# Substitutions in a minibinder for thioredoxin reductase

The target is thioredoxin reductase from Eggerthellaceae.

Target sequence: MVACDLIVAGGGPAGVSAAVYAASRGLDVILVEARAIGGVIGKVSLVTHYAAVPDGLSGQRFAQLMSDQLASAGVRVVVDPAVRFDLDGDEKLVACASGEEYRAPFVVLALGTTPRFLGVPGERTYRSMSAVADGPAFAGRTVYVIGGADGAVKEALHLSRIAAKVRLVCVEERLACIAQFRELVEEAGNIEVVPATRLAGIEGDGSSVRRLRFESVASGEVRTVEDEGCGVFVYAGGTPNTDLVSGQVELCGGRIAVNEGMETSLPGVYAAGDVRDKQVFQVATAVADGCIAGVRASAAFLARS

Starting binder: MPFSLLELLRKYNIDYITQGEIAELVELYNEFKEEISKKGKPDEDDFKQFAEKAKELFGDDYPEFLKELLKEFAQ

Modelled complex:
């Protein structure tokens, strides 16, 4: 069992921010991450609209910068999925898949989200998970991007530089993205927007797609599109990672409830980023949450002397 | 050295599996691993529960995930 002053659970932007701010205040910080620093943002094609970061920085490069900050701050980074939290009481415990256990008087929950599946037939078999990583397999082919918000549109724009054609399918009557992205879609020349349409199924031979089924939102009419070897990418939002803590901290709308100080219903437990209840889900708000949580946890730790 | 479940979770894309799903899979894995250590073979029901959960989570990757996992016990 390994002791420290603060455990940060999750290595996305919120967790990195919390850990760096707490470490800068002299706390002994352990950050526990399941896979790689950066979380979801490390997998996006492009980081946009983040102050001081020019448009065009890849999510992967952004994640590397965050990893470098953790190292410079002296944060102990543990790549090991957390599988149990015991948060009630003065000593908090985080148990990991390796069997290693960590304890601290304070915890920041920066658990982020997991990509949501639509739950349609064939999705788990045929859906590609990353436009950046999987897109090259579809060079010269058609790809279908399911989703109409900023994240989906950004990845459709990325795929338009690789695929022969992109079909951007959304349930909305028009793309729900910001105007800047709508303009880029129109300019791309090989992106067809398919509005008011829902993916209903994917069929294939077990490894390659053969056909897609689409449902009209208005009529419920289902049509089949034959398109052998096409790519299918789904951007249907994320599920907040609250499963391991939902019986311990108060939730609001399926996300962790916090006050202005990022404090949860449990003393010494903070939450930051997309896992917590908030109105705006952006890298900028995740970083701000993390800053507040890290600073507040540090003040509480230092006051306990 | 046998494959660990952790190495396989990283290889087969942990990003689309929730932490609760990971925790459940780890628990089921530990149960049948302990039975192999004590009895030389898994309890059939515990292995079946693990296999059903892994199939649900890994879909198309499940046969290869399972094959690699079972190498640990084939020695």
């Amino acid at each position: 069992m390994v002791a420290c002053d603060l455990i940060v659970a999750g290595g996305g932007p919120a967790g990195v921010s919390a850990a760096v701010y707490a470490a800068s205040r002299g706390l002994d910080v352990i950050l526990v991450e399941a896979r790689a620093i950066g979380g979801v943002i490390g997998k996006v094609s492009l980081v946009t609209h983040y102050a001081a970061v020019p448009d065009g920085l890849s999510g992967q490069r952004f994640a590397q910068l965050m990893s470098d900050q953790l190292a410079s701050a002296g944060v102990r980074v543990v790549v090991d999925p957390a599988v149990r939290f015991d948060l009630d009481g003065d000593e908090k415990l985080v148990a990991c898949a390796s069997g290693e256990e960590y304890r601290a008087p304070f915890v920041v929950l920066a658990l982020g989200t997991t990509p949501r599946f639509l739950g349609v037939p064939g999705e788990r078999t045929y859906r590609s998970m990353s436009a950046v990583a999987d897109g090259p397999a579809f060079a010269g082919r058609t790809v279908y991007v399911i989703g109409g918000a900023d994240g989906a549109v950004k990845e459709a724009l990325h795929l338009s530089r690789i695929a022969a054609k992109v079909r951007l399918v959304c349930v909305e009557e028009r793309l729900a993205c910001i105007a800047q992205f709508r303009e880029l879609v129109e300019e791309a020349g090989n992106i067809e927007v398919v509005p008011a349409t829902r993916l209903a199924g994917i069929e294939g031979d077990g490894s390659s797609v053969r056909r897609l089924r689409f449902e009209s939102v208005a009529s419920g009419e289902v049509r089949t599109v034959e398109d052998e070897g096409c790519g299918v990418f789904v951007y249907a939002g994320g599920t907040p990672n609250t499963d391991l803590v939902s019986g311990q901290v108060e939730l609001c709308g399926g996300r962790i409830a916090v006050n202005e100080g990022m404090e949860t219903s449990l003393p010494g437990v903070y939450a930051a980023g997309d896992v917590r209840d908030k109105q705006v889900f952006q890298v900028a708000t995740a970083v701000a949450d993390g800053c507040i949580a890290g600073v507040r946890a540090s003040a509480a730790f230092l006051a306990r002397s | 050295m046998p494959f660990s479940l952790l190495e396989l979770l990283r290889k087969y894309n942990i990003d689309y599996i929730t932490q609760g799903e990971i925790a459940e899979l780890v628990e089921l894995y530990n149960e049948f691993k302990e039975e192999i250590s004590k009895k030389g073979k898994p309890d059939e029901d515990d292995f079946k529960q693990f296999a059903e959960k892994a199939k649900e989570l890994f879909g198309d990757d499940y046969p290869e995930f399972l094959k690699e996992l079972l190498k640990e016990f084939a020695q």

All structures here, and all verdicts on whether binding rises, falls or holds, are computed rather than measured.

## 1. Q19Y + D61N

Q: Does the Q19Y + D61N variant hold the target as well as the starting binder?

A: Yes, and it is predicted to hold better, becoming the parent. In binder helix 2, Q19 hydrogen-bonds to target A82's backbone and touches L244. Y19 trades that bond for contact with target A34, A82, L111, N241 and L244, a largely nonpolar patch that plausibly suits a ring. In helix 4, N61 newly reaches target R124, so either substitution could contribute.

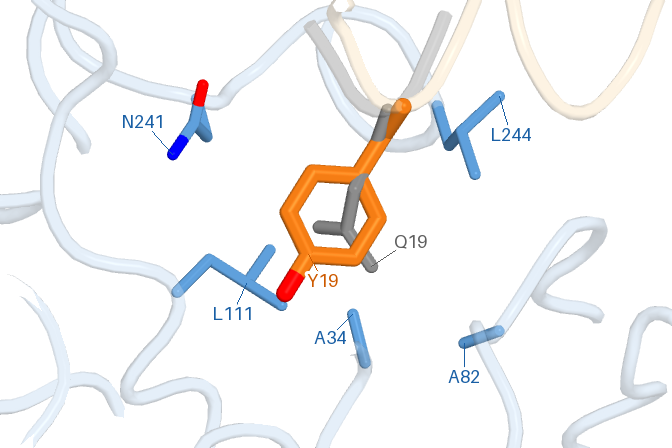
Q19Y, with the old side chain gray, the new one orange, and target A34, A82, L111, N241 and L244 blue. The close-ups each come from a single predicted structure, whose polar contacts are dashed; the text follows the consensus of the predictions, so the two can differ.

## 2. R10H + I17L

Q: Does R10H + I17L grip more tightly?

A: Seemingly yes: predicted binding improves, making this the parent. In binder helix 1, R10 hydrogen-bonds to target V79's backbone, whereas H10 only grazes A34, R35 and V79. Binder loop residue 17 shifts its faint contact from target R35 to T114. These contacts do not explain the gain.

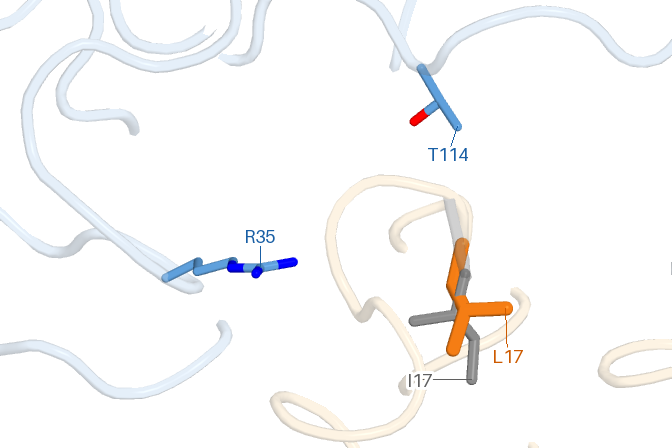
I17L with target R35 and T114.

## 3. T18S + Y19F + E56D

Q: Is T18S + Y19F + E56D worth synthesizing for tighter binding?

A: No, it is predicted to bind far worse, so the parent stays. In the binder loop, S18 keeps threonine's hydrogen bond to target D243 but, lacking the methyl, loses T114. F19 loses target A82, while residue 56 in helix 3 still just brushes target R124. Binder L57's backbone hydrogen bond to R124 also disappears. The blame cannot be divided.

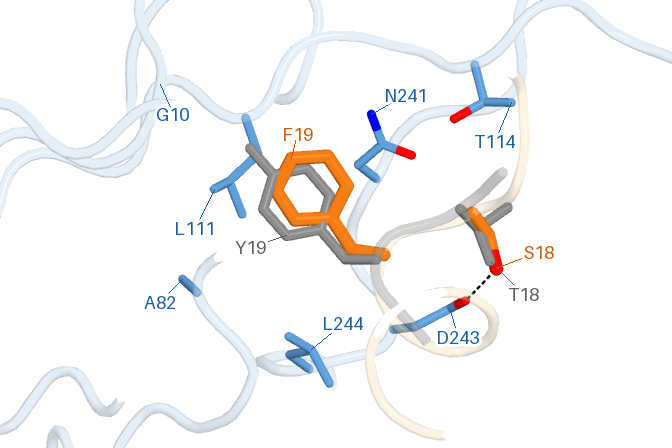
Y19F and T18S with target A82, L111, T114, N241, D243 and L244.

## 4. D15I + E56D

Q: Does D15I + E56D hold on as well as the parent?

A: No, its modelled hold is weaker, and it is dropped. Binder loop residue D15 lies against target R35 and forms a salt bridge with K43; I15 retains only R35. An acid probably suits these positive neighbours better than a hydrocarbon, though E56D, with its faint contact unchanged, may also matter.

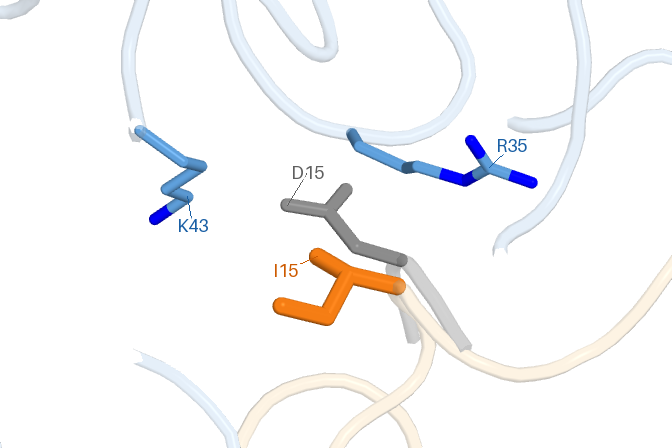
D15I with target R35 and K43.

## 5. T18S + Y19Q

Q: Does T18S + Y19Q tighten the grip?

A: Seemingly not; the predicted grip loosens, and the parent stands. Q19 regains its hydrogen bond to target A82 but gives up L111 and N241. Binder residues 18 and 20 both lose hydrogen bonds to target D243. The larger threonine and tyrosine appear to fit better as a pair.

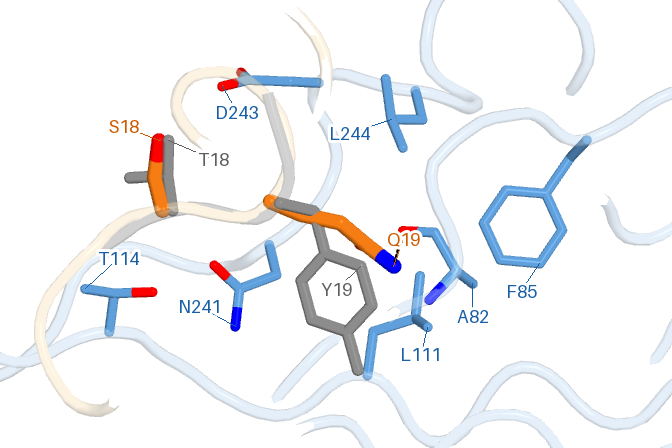
Y19Q and T18S with target A82, L111, T114, N241, D243 and L244.

## 6. I14Q

Q: Is I14Q worth making for higher affinity?

A: Probably not; predicted binding is about unchanged, so I14 stays. This binder loop residue rests against target R35. Glutamine keeps that contact and adds hydrogen bonds with target A34 and R35, which may merely repay the cost of shedding water.

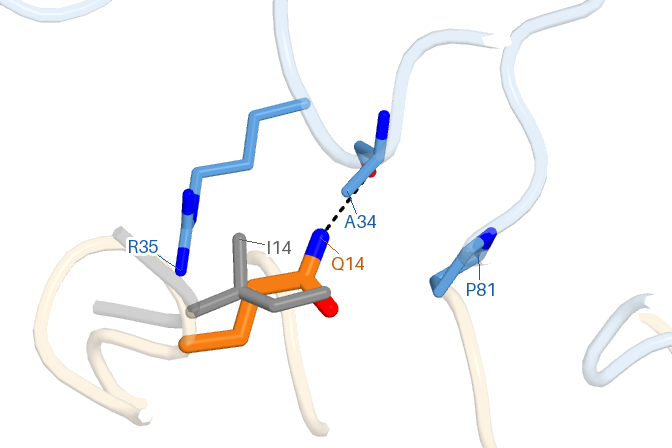
I14Q with target A34, R35 and P81.

## 7. F32L

Q: Does F32L hold the target as well as before?

A: Yes, and even better by prediction, so it becomes the parent. Neither side chain at this site in binder helix 2 steadily touches the target, and binder D15 loses some contact with target K43. The interface offers no explanation; leucine may fit the binder's own fold better.

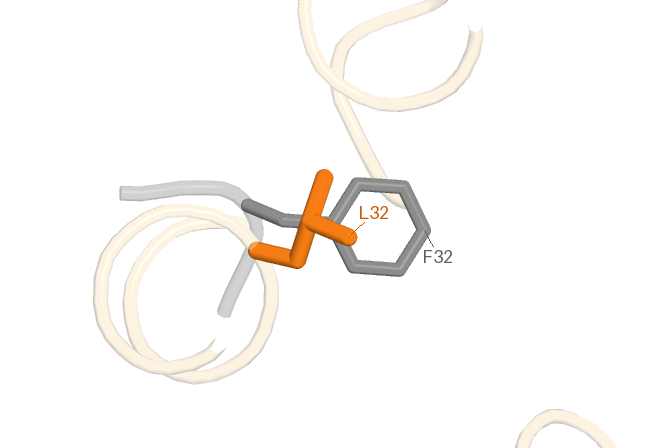
F32L, with no target residue near enough to draw.

## 8. D15E + S37K

Q: Does D15E + S37K bind more tightly?

A: Seemingly not; computed binding stays similar, and the parent is retained. Binder E15 preserves the salt bridge to target K43 and lies along R35 and K43, suggesting that either acid fits. Residue 37, in binder helix 2, makes no lasting target contact either way.

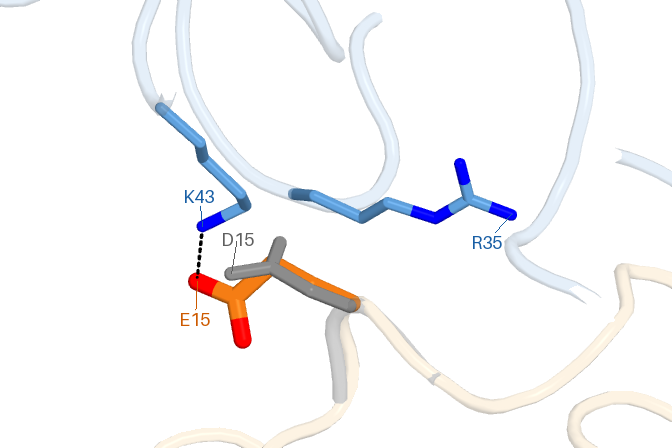
D15E with target R35 and K43.

## 9. L57E + F58Y

Q: Is L57E + F58Y worth synthesizing?

A: No, its expected binding is far weaker, and it is discarded. In binder helix 3, L57's backbone hydrogen-bonds to target R124, which F58 grazes. Both replacements lose touch, and binder D60 lets go of target T125. Swapping a nonpolar side chain for a charge may displace this stretch of backbone, though the substitutions are not separated.

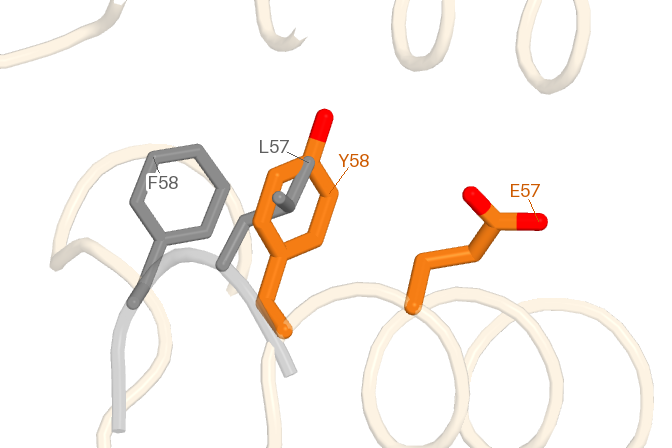
L57E and F58Y, with the old binder laid onto the new pose and no target residue near enough to draw.

## 10. D15E + Y16M + F58Y

Q: Does D15E + Y16M + F58Y match the parent's hold?

A: Yes, it is predicted to surpass it and becomes the parent. Binder E15 touches target K43 without the salt bridge. In the same loop, flexible, nonpolar M16 keeps tyrosine's contacts with target F117 and M129 but loses P115 and a hydrogen bond to M129's backbone. Binder Y58 skims target R124 and T125. The contacts leave the gain unexplained, but tolerance of Y58 casts suspicion on L57E in variant 9.

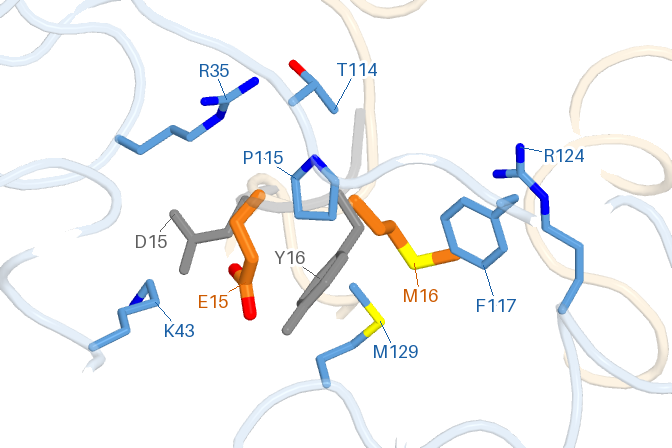
Y16M and D15E with target R35, K43, P115, F117 and M129.

## 11. H10F + L17H + I22V

Q: Does H10F + L17H + I22V grip more firmly?

A: Seemingly not; the modelled grip loosens greatly, so the parent remains. Binder residue 10 moves from target R35 to A34 and V79, and H17 loses leucine's backbone hydrogen bond to R35. In helix 2, the shorter V22 hardly reaches target P81. Binder L57 and D60 also lose their backbone bonds to target R124 and T125, suggesting a broad shift with no clear single cause.

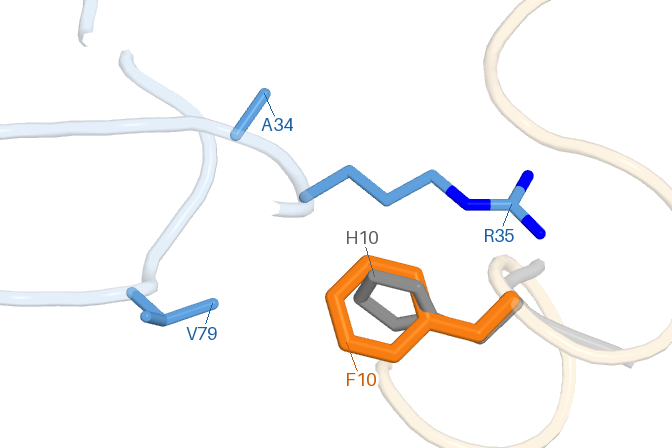
H10F with target A34, R35 and V79.

## 12. L6V

Q: Would L6V be worth making for a tighter hold?

A: Probably not; predicted binding looks unchanged, and L6 stays. In binder helix 1, leucine touches target P81 and A97, while the shorter valine reaches only P81. Its contact with A97 appears dispensable.

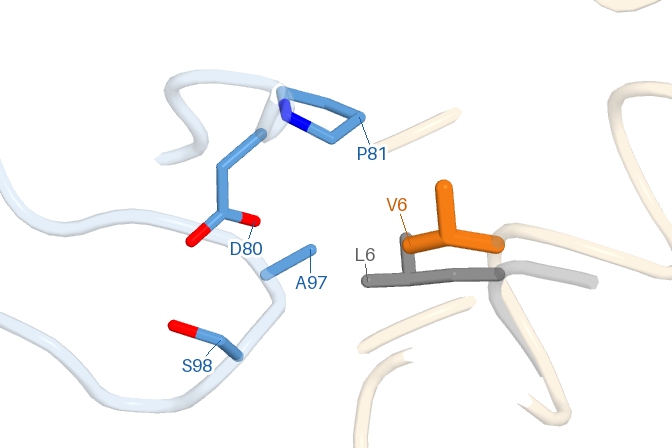
L6V with target D80, P81, A97 and S98.

## 13. G20M + L57T

Q: Does G20M + L57T hold on as well as before?

A: No, it is predicted to hold far less well and is set aside. In binder helix 2, G20's backbone hydrogen-bonds to target D243. M20 touches target D243 and L244 instead, and binder T18's bond to D243 also goes, perhaps through crowding. Binder T57, like E57 earlier, loses target R124. Either substitution could be responsible.

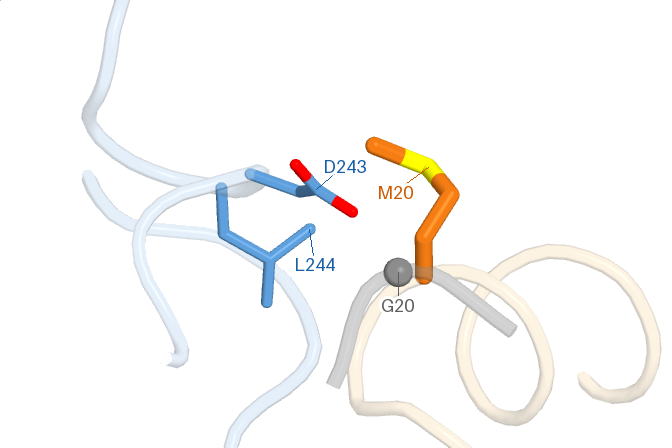
G20M with target D243 and L244.

## 14. M1S

Q: Does M1S strengthen the grip?

A: Seemingly not; the computed grip is similar, so M1 is kept. Neither residue at the binder's amino terminus steadily contacts the target, which probably explains the indifference.

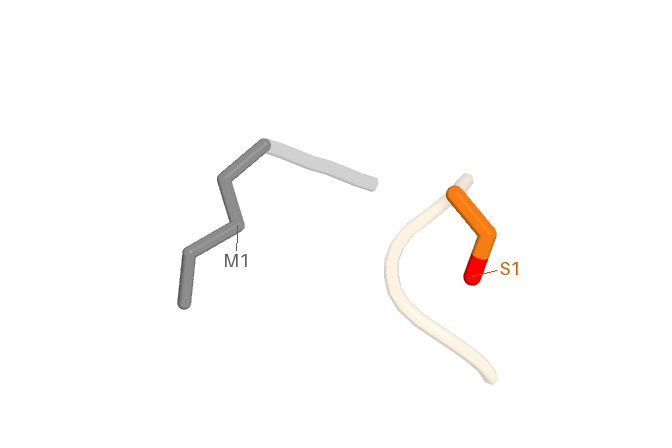
M1S, with the old binder laid onto the new pose and no target residue near enough to draw.

## 15. P2N + L6V + E27A

Q: Is P2N + L6V + E27A worth synthesizing for tighter binding?

A: Probably not; expected binding is about the same, and the parent stays. Binder V6 again keeps target P81 and loses A97. Binder positions 2, in the opening loop, and 27, in helix 2, make no persistent target contact before or after.

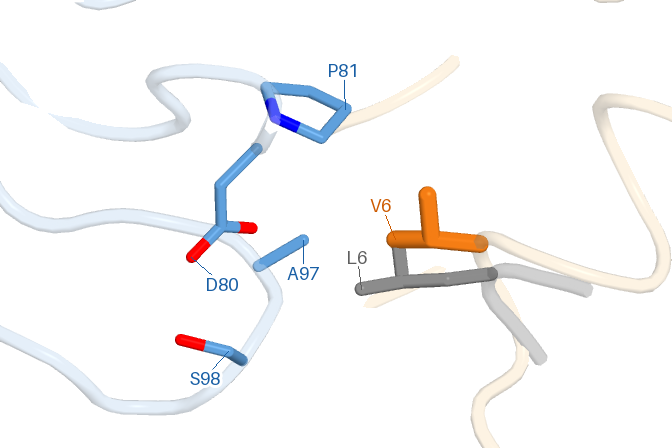
L6V with target D80, P81, A97 and S98.

## What does this target want from a binder?

The best design is variant 10, carrying R10H + D15E + Y16M + I17L + Q19Y + F32L + F58Y + D61N. It is predicted to bind far better than the start, with a confidently modelled interface.

Final binder: MPFSLLELLHKYNIEMLTYGEIAELVELYNELKEEISKKGKPDEDDFKQFAEKAKELYGDNYPEFLKELLKEFAQ

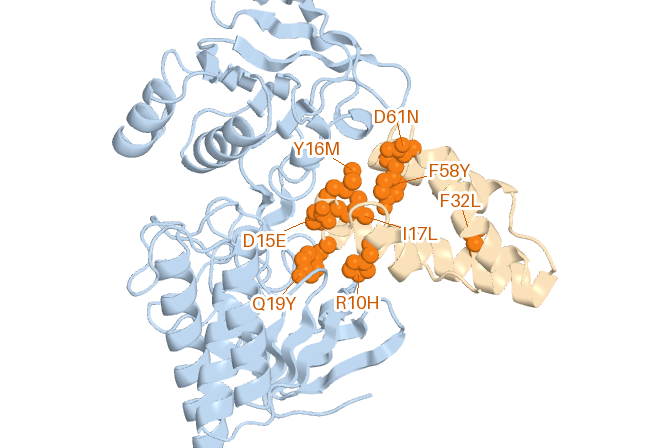
The whole final complex, with the target pale blue, the binder pale orange, and side chains that differ from the start as orange spheres.

The predictions favor an interface centred on the binder's loop and the start of helix 2. Binder Y19 spreads its ring over target A34, L111, N241 and L244, flanked by T18 and G20, which both hydrogen-bond to target D243. They also favor an acid at binder position 15 near target K43, with or without a salt bridge, and accept methionine at 16 against target F117 and M129. Binder H10, I14 and L17's backbone meet target R35, while nonpolar binder L6, I22, A23 and V26 cover target P81, V83 and A97.

At the other contact patch, the predictions favor keeping binder L57 and D60, whose backbones bond to target R124 and T125. Every variant with a large predicted loss lacks the L57 bond. They argue against polar replacements at binder position 57, isoleucine at 15, smaller side chains at 18, 19 or 22, and bulk at 20, although each appears only alongside other substitutions. Extra contacts alone are no reason to expect tighter binding, and a position away from the interface, such as binder residue 32, can still matter.